# Side-chain swaps in a nanobody against seryl-tRNA synthetase

The starting design was a 122-residue nanobody modelled against a largely helical surface of a Streptosporangiaceae seryl-tRNA synthetase. All structures and binding effects described here were computed, and none should be taken as an experimental result.

Target sequence: MSTDDELRQVEEDLARLRAQNKEVREQIGDIGATDPIEIGAMIAMADEQEQLINELERRRDELRRRLTQS

Starting nanobody: QWQLVESGGGLVQAGGSLRLSCTASGFTISTVSMGWYRQTAGNEREWVAAIIFIGILAYADSVKGRFTISRDNAKNTVYLQMNSLKPEDTAVYYCAAATYSRGLTFTIKRYWGQGTPVTVSS

Modelled complex:
Amino acid sequence: MSTDDELRQVEEDLARLRAQNKEVREQIGDIGATDPIEIGAMIAMADEQEQLINELERRRDELRRRLTQS
Amino acid sequence: QWQLVESGGGLVQAGGSLRLSCTASGFTISTVSMGWYRQTAGNEREWVAAIIFIGILAYADSVKGRFTISRDNAKNTVYLQMNSLKPEDTAVYYCAAATYSRGLTFTIKRYWGQGTPVTVSS
């Protein structure tokens, strides 16, 4: 996979994950939270999505630097 | 396959105690949120106690001070210690787990045990 191809894939993954993360955070706020274990699972999921987003952002920045150095 | 198996239910007199157990297979309980629910005939299941995957405990007001949820990660088992039982605690008790799976789309997953009946006689 070329650097350009990898950057495109990372940017697609970021867009998808950001949309999912926004949706689940909205659902947490919208649920009349009568079920603590489901809310707990949704929070854990949203936090892992955010950690993955942060990792992909760092990878995206690294790939962009490689493309500007060539 | 993910399974939850409850045990420990039965008939007990008011003021007595029971300890319910819920053993998980197919997943590690310390990575998920677990809880106990109960259901009486004609009513929806109601939440009783929960242990959130990071170890936070929560209880319904009706059981605070009488029930204690705990887990033994080595046995992959969650417990509900029920003390000072009242006839109003009579119900079928269910163990539940809630977690998520990774993938292109992250998905919430929920699992139920078969239920263990508890009867508290006056």
């Amino acid at each position: 996979m070329s650097t350009d191809d990898e950057l495109r894939q990372v940017e697609e993954d970021l867009a998808r994950l950001r949309a999912q993360n926004k949706e689940v955070r909205e659902q947490i706020g919208d649920i009349g939270a009568t079920d603590p274990i489901e809310i707990g699972a949704m929070i854990a999921m949203a936090d892992e999505q955010e950690q993955l987003i942060n990792e992909l952002e760092r990878r995206r920045d690294e790939l962009r630097r490689r493309l500007t150095q060539s | 396959q993910w399974q939850l198996v409850e045990s420990g239910g039965g008939l007990v007199q008011a003021g007595g105690s029971l300890r319910l157990s819920c053993t998980a297979s197919g997943f590690t309980i310390s990575t998920v949120s677990m809880g106990w629910y109960r259901q009486t005939a004609g009513n929806e299941r109601e939440w009783v106690a929960a242990i959130i995957f990071i170890g936070i405990l929560a209880y319904a007001d009706s059981v605070k001070g009488r029930f204690t949820i705990s887990r033994d990660n080595a046995k992959n088992t969650v417990y509900l210690q029920m003390n000072s039982l009242k006839p109003e605690d009579t119900a079928v008790y269910y163990c539940a787990a809630a977690t998520y799976s990774r993938g292109l789309t992250f998905t919430i997953k929920r699992y139920w045990g078969q239920g263990t009946p508890v009867t508290v006689s006056s």

Numbering runs sequentially along each chain, not by an antibody scheme. Residues are the nanobody's unless assigned to the target.

CDR3 supplied most of the interface. Y100, F106 and I108 gathered around target M45, while Y100 hydrogen-bonded to target E48 and R102 formed a salt bridge with it. Backbone hydrogen bonds tied L104 to target R16 and Q20. Elsewhere, S33, Y37, A98 and R110 surrounded target I37, with Y37 and R110 also engaging target D35. W47 lay against target P36, and F53 against target A44.

Each round altered the best design so far, called the parent.

## Round 1: I to Q at position 108

This swap was predicted to be severely damaging. I108 had rested on target A41, M42 and M45, and with glutamine no reliable pose emerged. A polar amide was probably a poor match for that nonpolar patch.

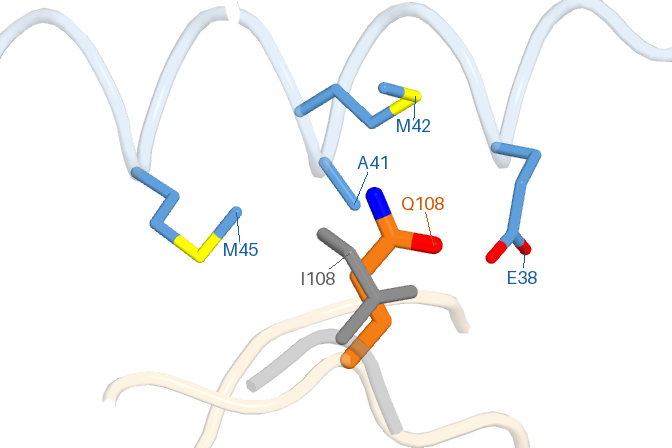
I to Q at position 108 near target E38, A41, M42 and M45, with the old side chain gray, the new one orange and target residues blue. Here and below, any dashes link polar atoms that lie close in one sampled model; the description keeps to bonds found in a majority of the models.

## Round 2: S to N at position 33

Asparagine at this CDR1 site was predicted to be highly damaging. Serine had touched target I37, but the variant could not be placed with confidence. That modest contact did not explain so large a loss.

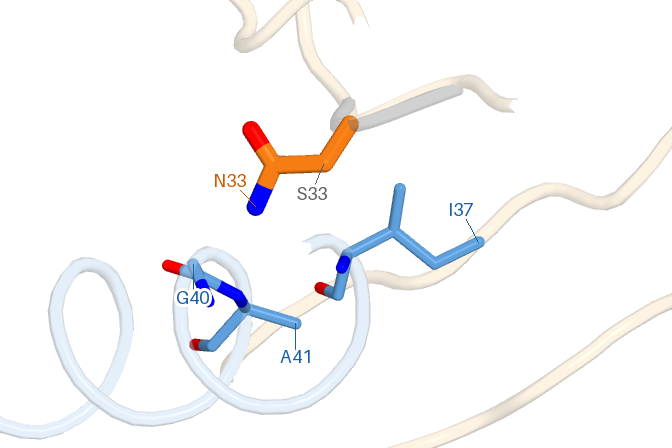
S to N at position 33, overlaid on the parent's pose, near target I37, G40 and A41.

## Round 3: Y to S at position 100

The prediction for serine was severely damaging, with no dependable binding mode. Tyrosine had covered target A44, M45 and E48 and hydrogen-bonded to the glutamate. Serine retained a hydroxyl but presumably lacked the reach for either role.

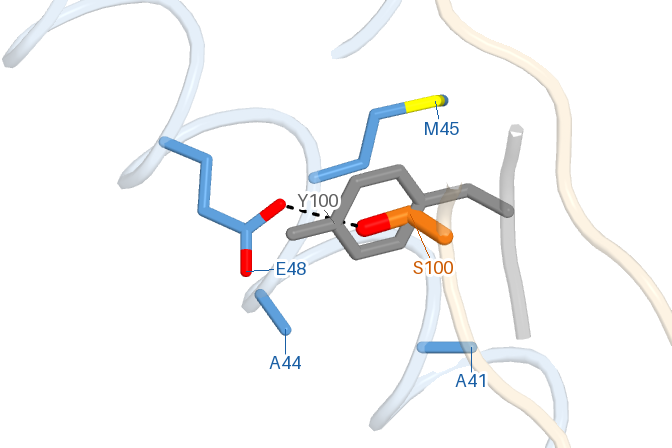
Y to S at position 100 beside target A41, A44, M45 and E48.

## Round 4: A to L at position 96 and Y to H at position 100

Together, these CDR3 swaps were predicted to be strongly damaging, and the pose became uncertain. A96 had only grazed target I37. Leucine may have crowded the loop's base, or histidine may have failed to replace tyrosine against target M45 and E48; the effects could not be separated.

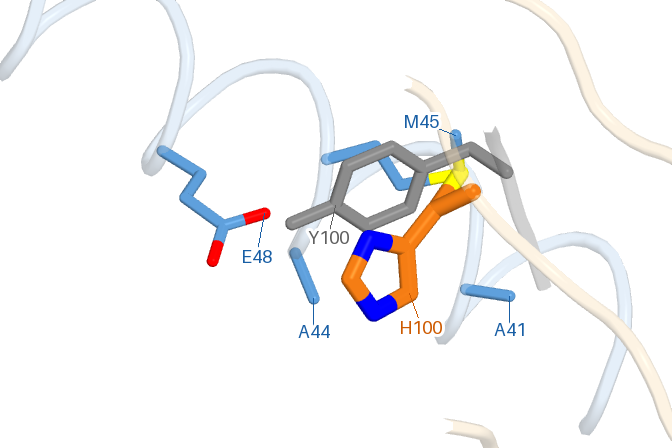
Y to H at position 100 beside target A41, A44, M45 and E48.

## Round 5: T to Y at position 105

Tyrosine at this CDR3 position was predicted to be advantageous. Threonine had scarcely reached target Q20, whereas the ring lay against both target R16 and Q20. Neighbouring L104 also gained packing on that arginine. A broad aromatic face probably suited these long side chains, and the variant became the parent.

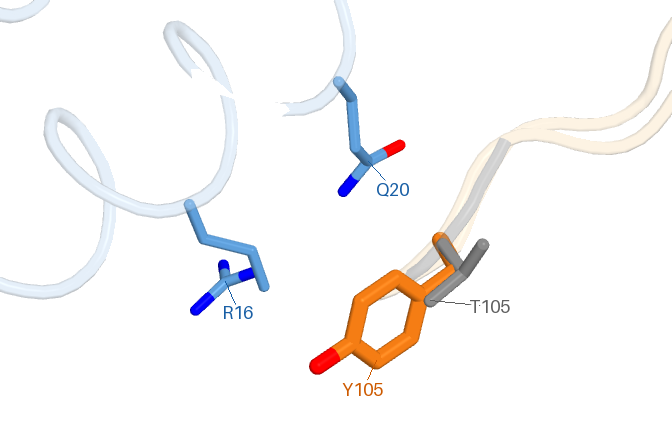
T to Y at position 105 with target R16 and Q20.

## Round 6: L to P at position 104

Proline was predicted to be tolerated, with essentially no change. Packing on target R16 disappeared, but the backbone hydrogen bonds to target R16 and Q20 survived, suggesting that they mattered more. The parent kept leucine.

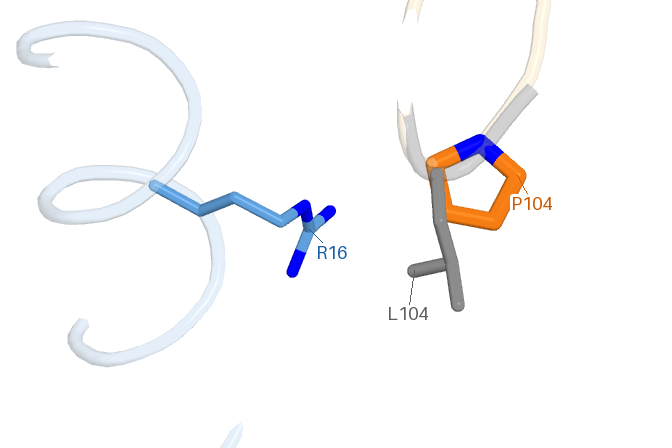
L to P at position 104 next to target R16.

## Round 7: F to Q at position 53

This CDR2 swap was predicted to be neutral and was not retained. Phenylalanine had contacted target G40 and A44 in this parent, while glutamine merely brushed the alanine. The ring apparently contributed little.

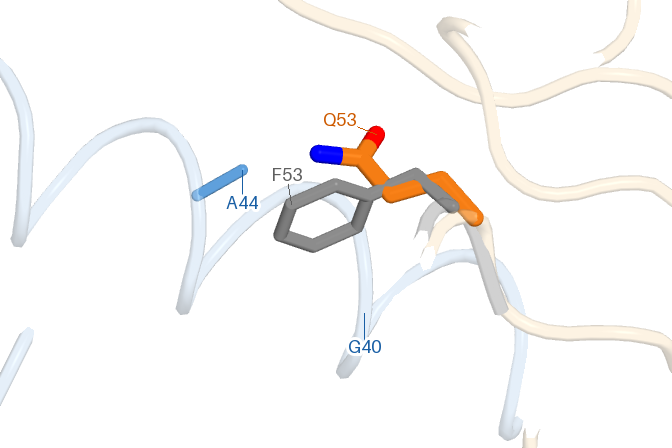
F to Q at position 53 with target G40 and A44.

## Round 8: R to W at position 102

Tryptophan here was predicted to be severely damaging. Arginine had formed a salt bridge with target E48, and no credible pose was found for its replacement. Losing the positive charge was a plausible cause, although the ring's bulk may also have interfered.

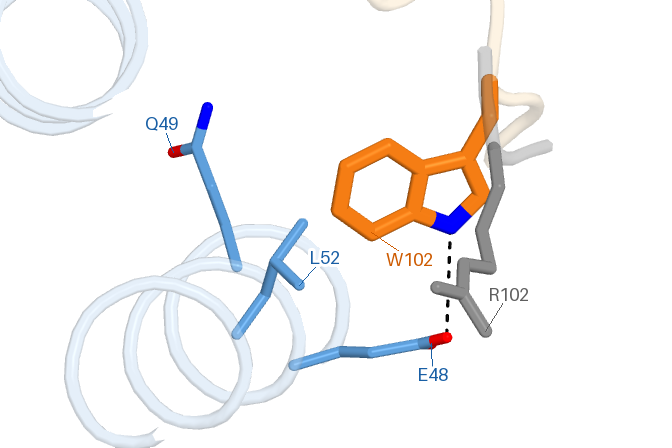
R to W at position 102 near target E48, Q49 and L52.

## Round 9: F to W at position 106

Enlarging this ring was predicted to be advantageous, and W106 was carried forward. Like phenylalanine, it sat among target L17, M45, E48 and Q49 and made a backbone hydrogen bond to target Q20. Elsewhere, Y37 lost packing on target D35. The contacts offered no clear explanation, though the indole may have filled the site more completely.

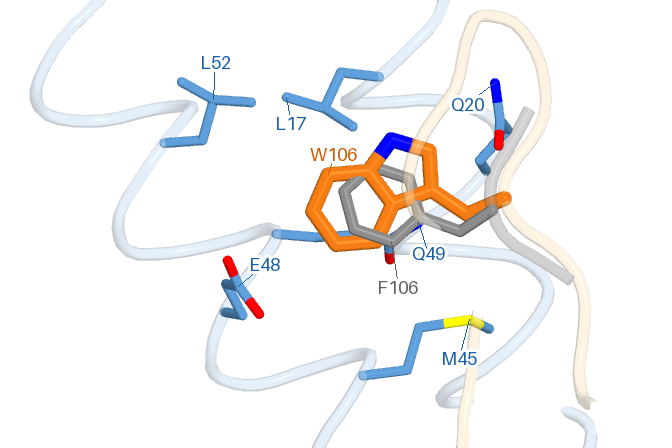
F to W at position 106 among target L17, Q20, M45, E48, Q49 and L52.

## Round 10: A to W at position 97 and Y to W at position 100

The pair was predicted to be damaging. Position 97 in CDR3 remained at the fringe of target I37. W100 still covered target A44, M45 and E48, but the hydrogen bond to that glutamate vanished, as did R102's packing and salt bridge with it. These losses probably outweighed new packing of Y37 on target D35 and A58 on target P36, though neither swap could be blamed alone.

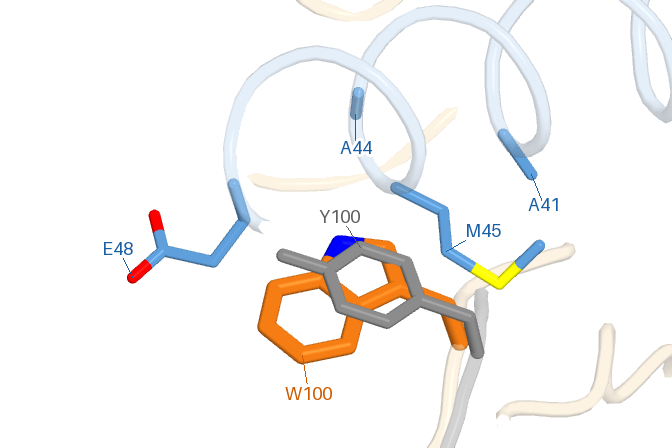
Y to W at position 100 beside target A41, A44, M45 and E48.

## Round 11: F to H at position 53 and I to L at position 108

In combination, these swaps were predicted to be highly damaging. H53 kept contact with target A44 but not target G40. L108 met target E38 instead of the patch formed by target A41, M42 and M45.

Y100 shifted from target A44 onto target A41 and M42 and lost its hydrogen bond to target E48. R102 gained contact with target L52, while the nanobody's I52 left target P36. Leucine's different branching may have prompted this rearrangement, but it was not tested alone.

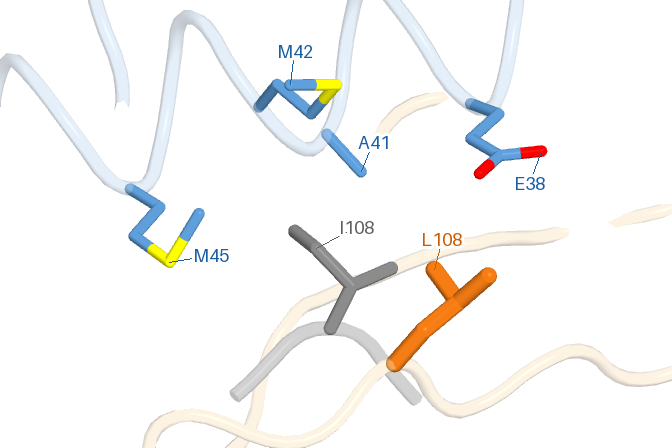
I to L at position 108 near target E38, A41, M42 and M45.

## Round 12: S to N at position 33

On the current parent, asparagine was predicted to be tolerated, without net gain, so serine stayed. N33 kept the packing on target I37 and added a hydrogen bond to its backbone. Y37 regained packing on target D35, but I52 parted from target P36 and F53 from target G40. The contrast with round 2 suggested that Y105 and W106 had made the interface more forgiving.

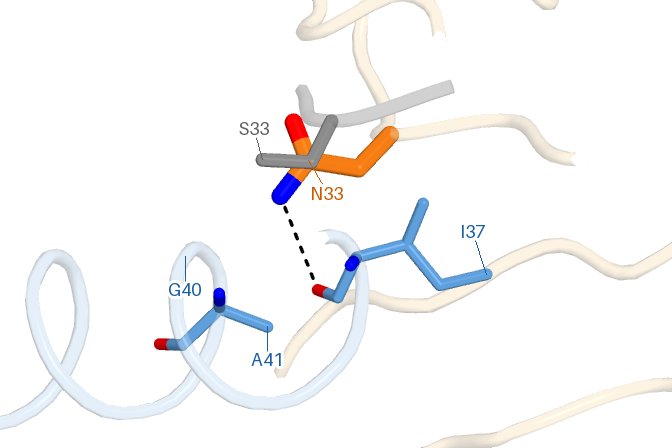
S to N at position 33 near target I37, G40 and A41.

## Round 13: R to Y at position 102

This swap was predicted to be severely damaging. Arginine had both leaned on target E48 and paired with its charge, whereas the tyrosine variant had no trustworthy pose. As in round 8, an uncharged aromatic seemed unable to replace a flexible cation.

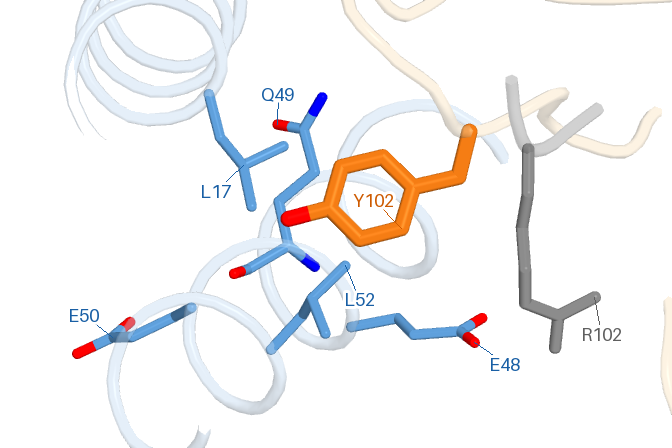
R to Y at position 102, overlaid on the parent's pose, near target E48, Q49 and L52.

## Round 14: W to N at position 106

Asparagine was predicted to be strongly damaging and left the binding mode unresolved. Tryptophan had spanned target L17, M45, E48 and Q49, a space that a small polar side chain probably could not fill.

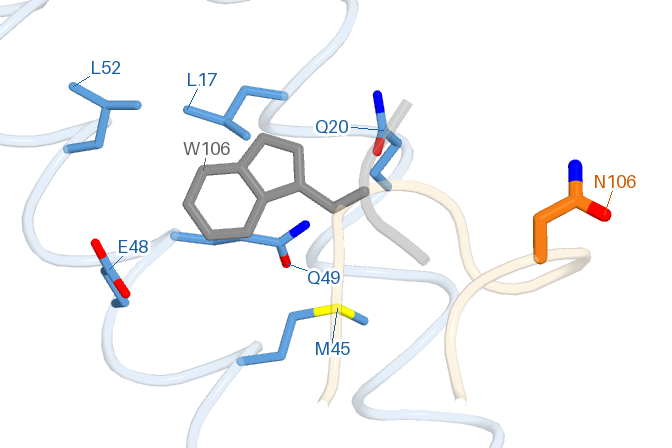
W to N at position 106, overlaid on the parent's pose, among target L17, M45, E48 and Q49.

## Round 15: S to N at position 33 and A to K at position 98

These swaps were together predicted to be advantageous, and both entered the parent. Where alanine had touched only target I37, lysine also lay along target E38 and formed salt bridges with target D35 and E38. N33 contacted target I37 and G40 and hydrogen-bonded to the glycine's backbone.

W47 and A50 gained packing on target I37, and Y37 on target D35. R110 lost its bridge to that aspartate, and F53 left target A44. Because N33 alone had been neutral on the same parent, the gain probably came from placing lysine beside the acidic residues, perhaps with help from the asparagine.

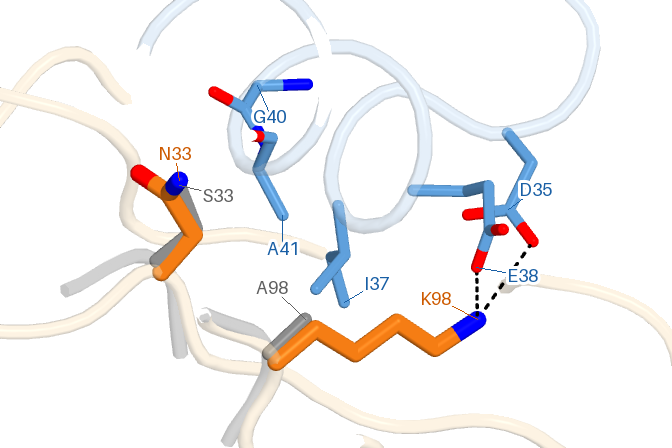
A to K at position 98 and S to N at position 33 with target D35, I37, E38 and G40.

## Round 16: K to A at position 98 and L to P at position 104

The combined effect was predicted to be damaging. Alanine still touched target I37 but could not bridge to target D35 and E38. W47 and A50 withdrew from target I37, although N33 gained a hydrogen bond to its backbone. Proline preserved leucine's contacts and had been tolerated earlier, making the loss of lysine the likelier cause.

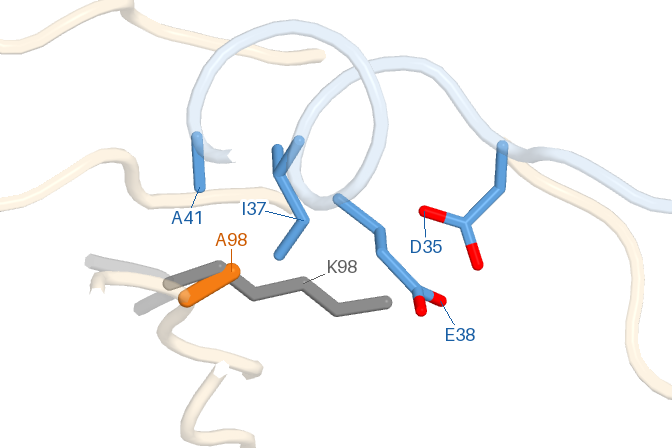
K to A at position 98 near target D35, I37, E38 and A41.

## Round 17: F to H at position 53

Histidine was predicted to be tolerated, leaving the parent unchanged. Neither ring made a lasting contact with the target. This hinted that L108 had caused the damage in round 11, although the parents differed.

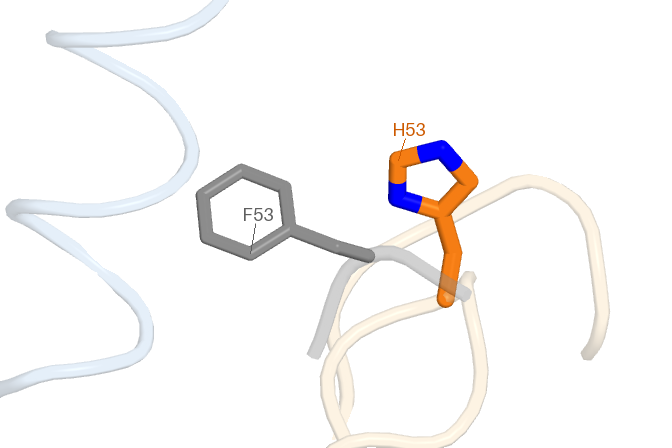
F to H at position 53, with the parent overlaid on the new pose and no target residue near enough to draw.

## Round 18: L to M at position 104

Methionine was predicted to be severely damaging. It held no persistent target contact, so both the packing on target R16 and the backbone hydrogen bonds to target R16 and Q20 were lost. Since proline had preserved those bonds, the problem may have been loop placement, but the contacts did not reveal why methionine would disturb it.

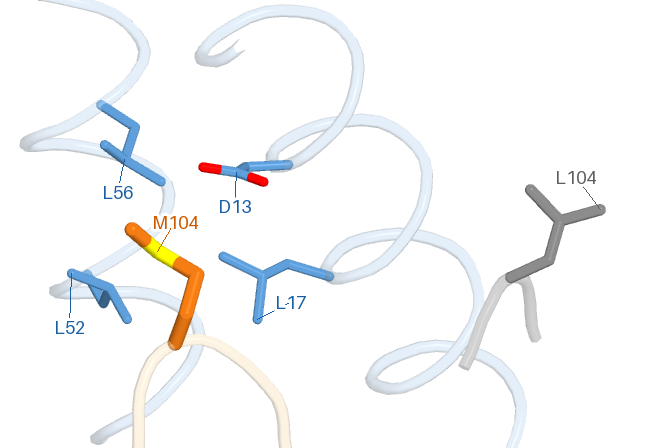
L to M at position 104, with the parent overlaid on the new pose, near target D13, L17, L52 and L56.

## The best design

The round 15 variant ranked highest, with a confidently modelled interface and a large predicted advantage over the start. It carried S to N at position 33, A to K at position 98, T to Y at position 105 and F to W at position 106.

Final sequence: QWQLVESGGGLVQAGGSLRLSCTASGFTISTVNMGWYRQTAGNEREWVAAIIFIGILAYADSVKGRFTISRDNAKNTVYLQMNSLKPEDTAVYYCAAKTYSRGLYWTIKRYWGQGTPVTVSS

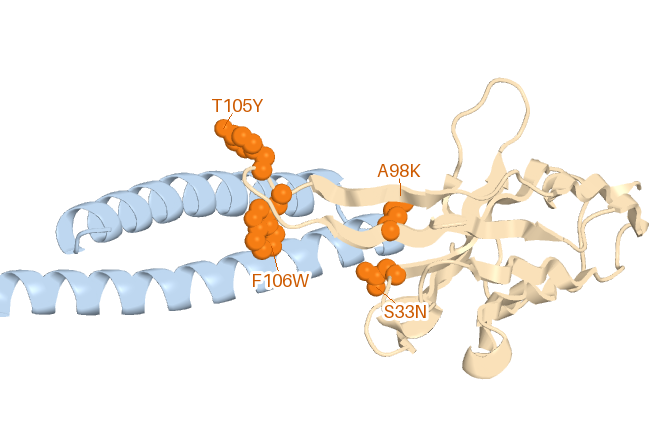
The final complex, with the target pale blue, the nanobody pale orange and side chains that differ from the start as orange spheres.

## What this target wants from a binder

On the helices, the predictions favored closely fitted packing around target M45: tyrosine at 100, which also hydrogen-bonded to target E48, a large aromatic at 106, preferably tryptophan, and isoleucine at 108. Beside target R16 and Q20, they favored tyrosine at 105 and a residue at 104 that preserved the backbone hydrogen bonds, as leucine and proline did.

The acidic sites were best met by positive charges, with arginine at 102 facing target E48 and lysine at 98 facing target D35 and E38. Framework Y37 and W47 lined the region around target I37 but were never varied. Position 53 accepted glutamine or histidine as single swaps, while the effect of asparagine at 33 depended on the rest of the design.

The predictions argued against small polar residues at 100 or 106, aromatics at 102, methionine at 104, and glutamine or, less certainly, leucine at 108.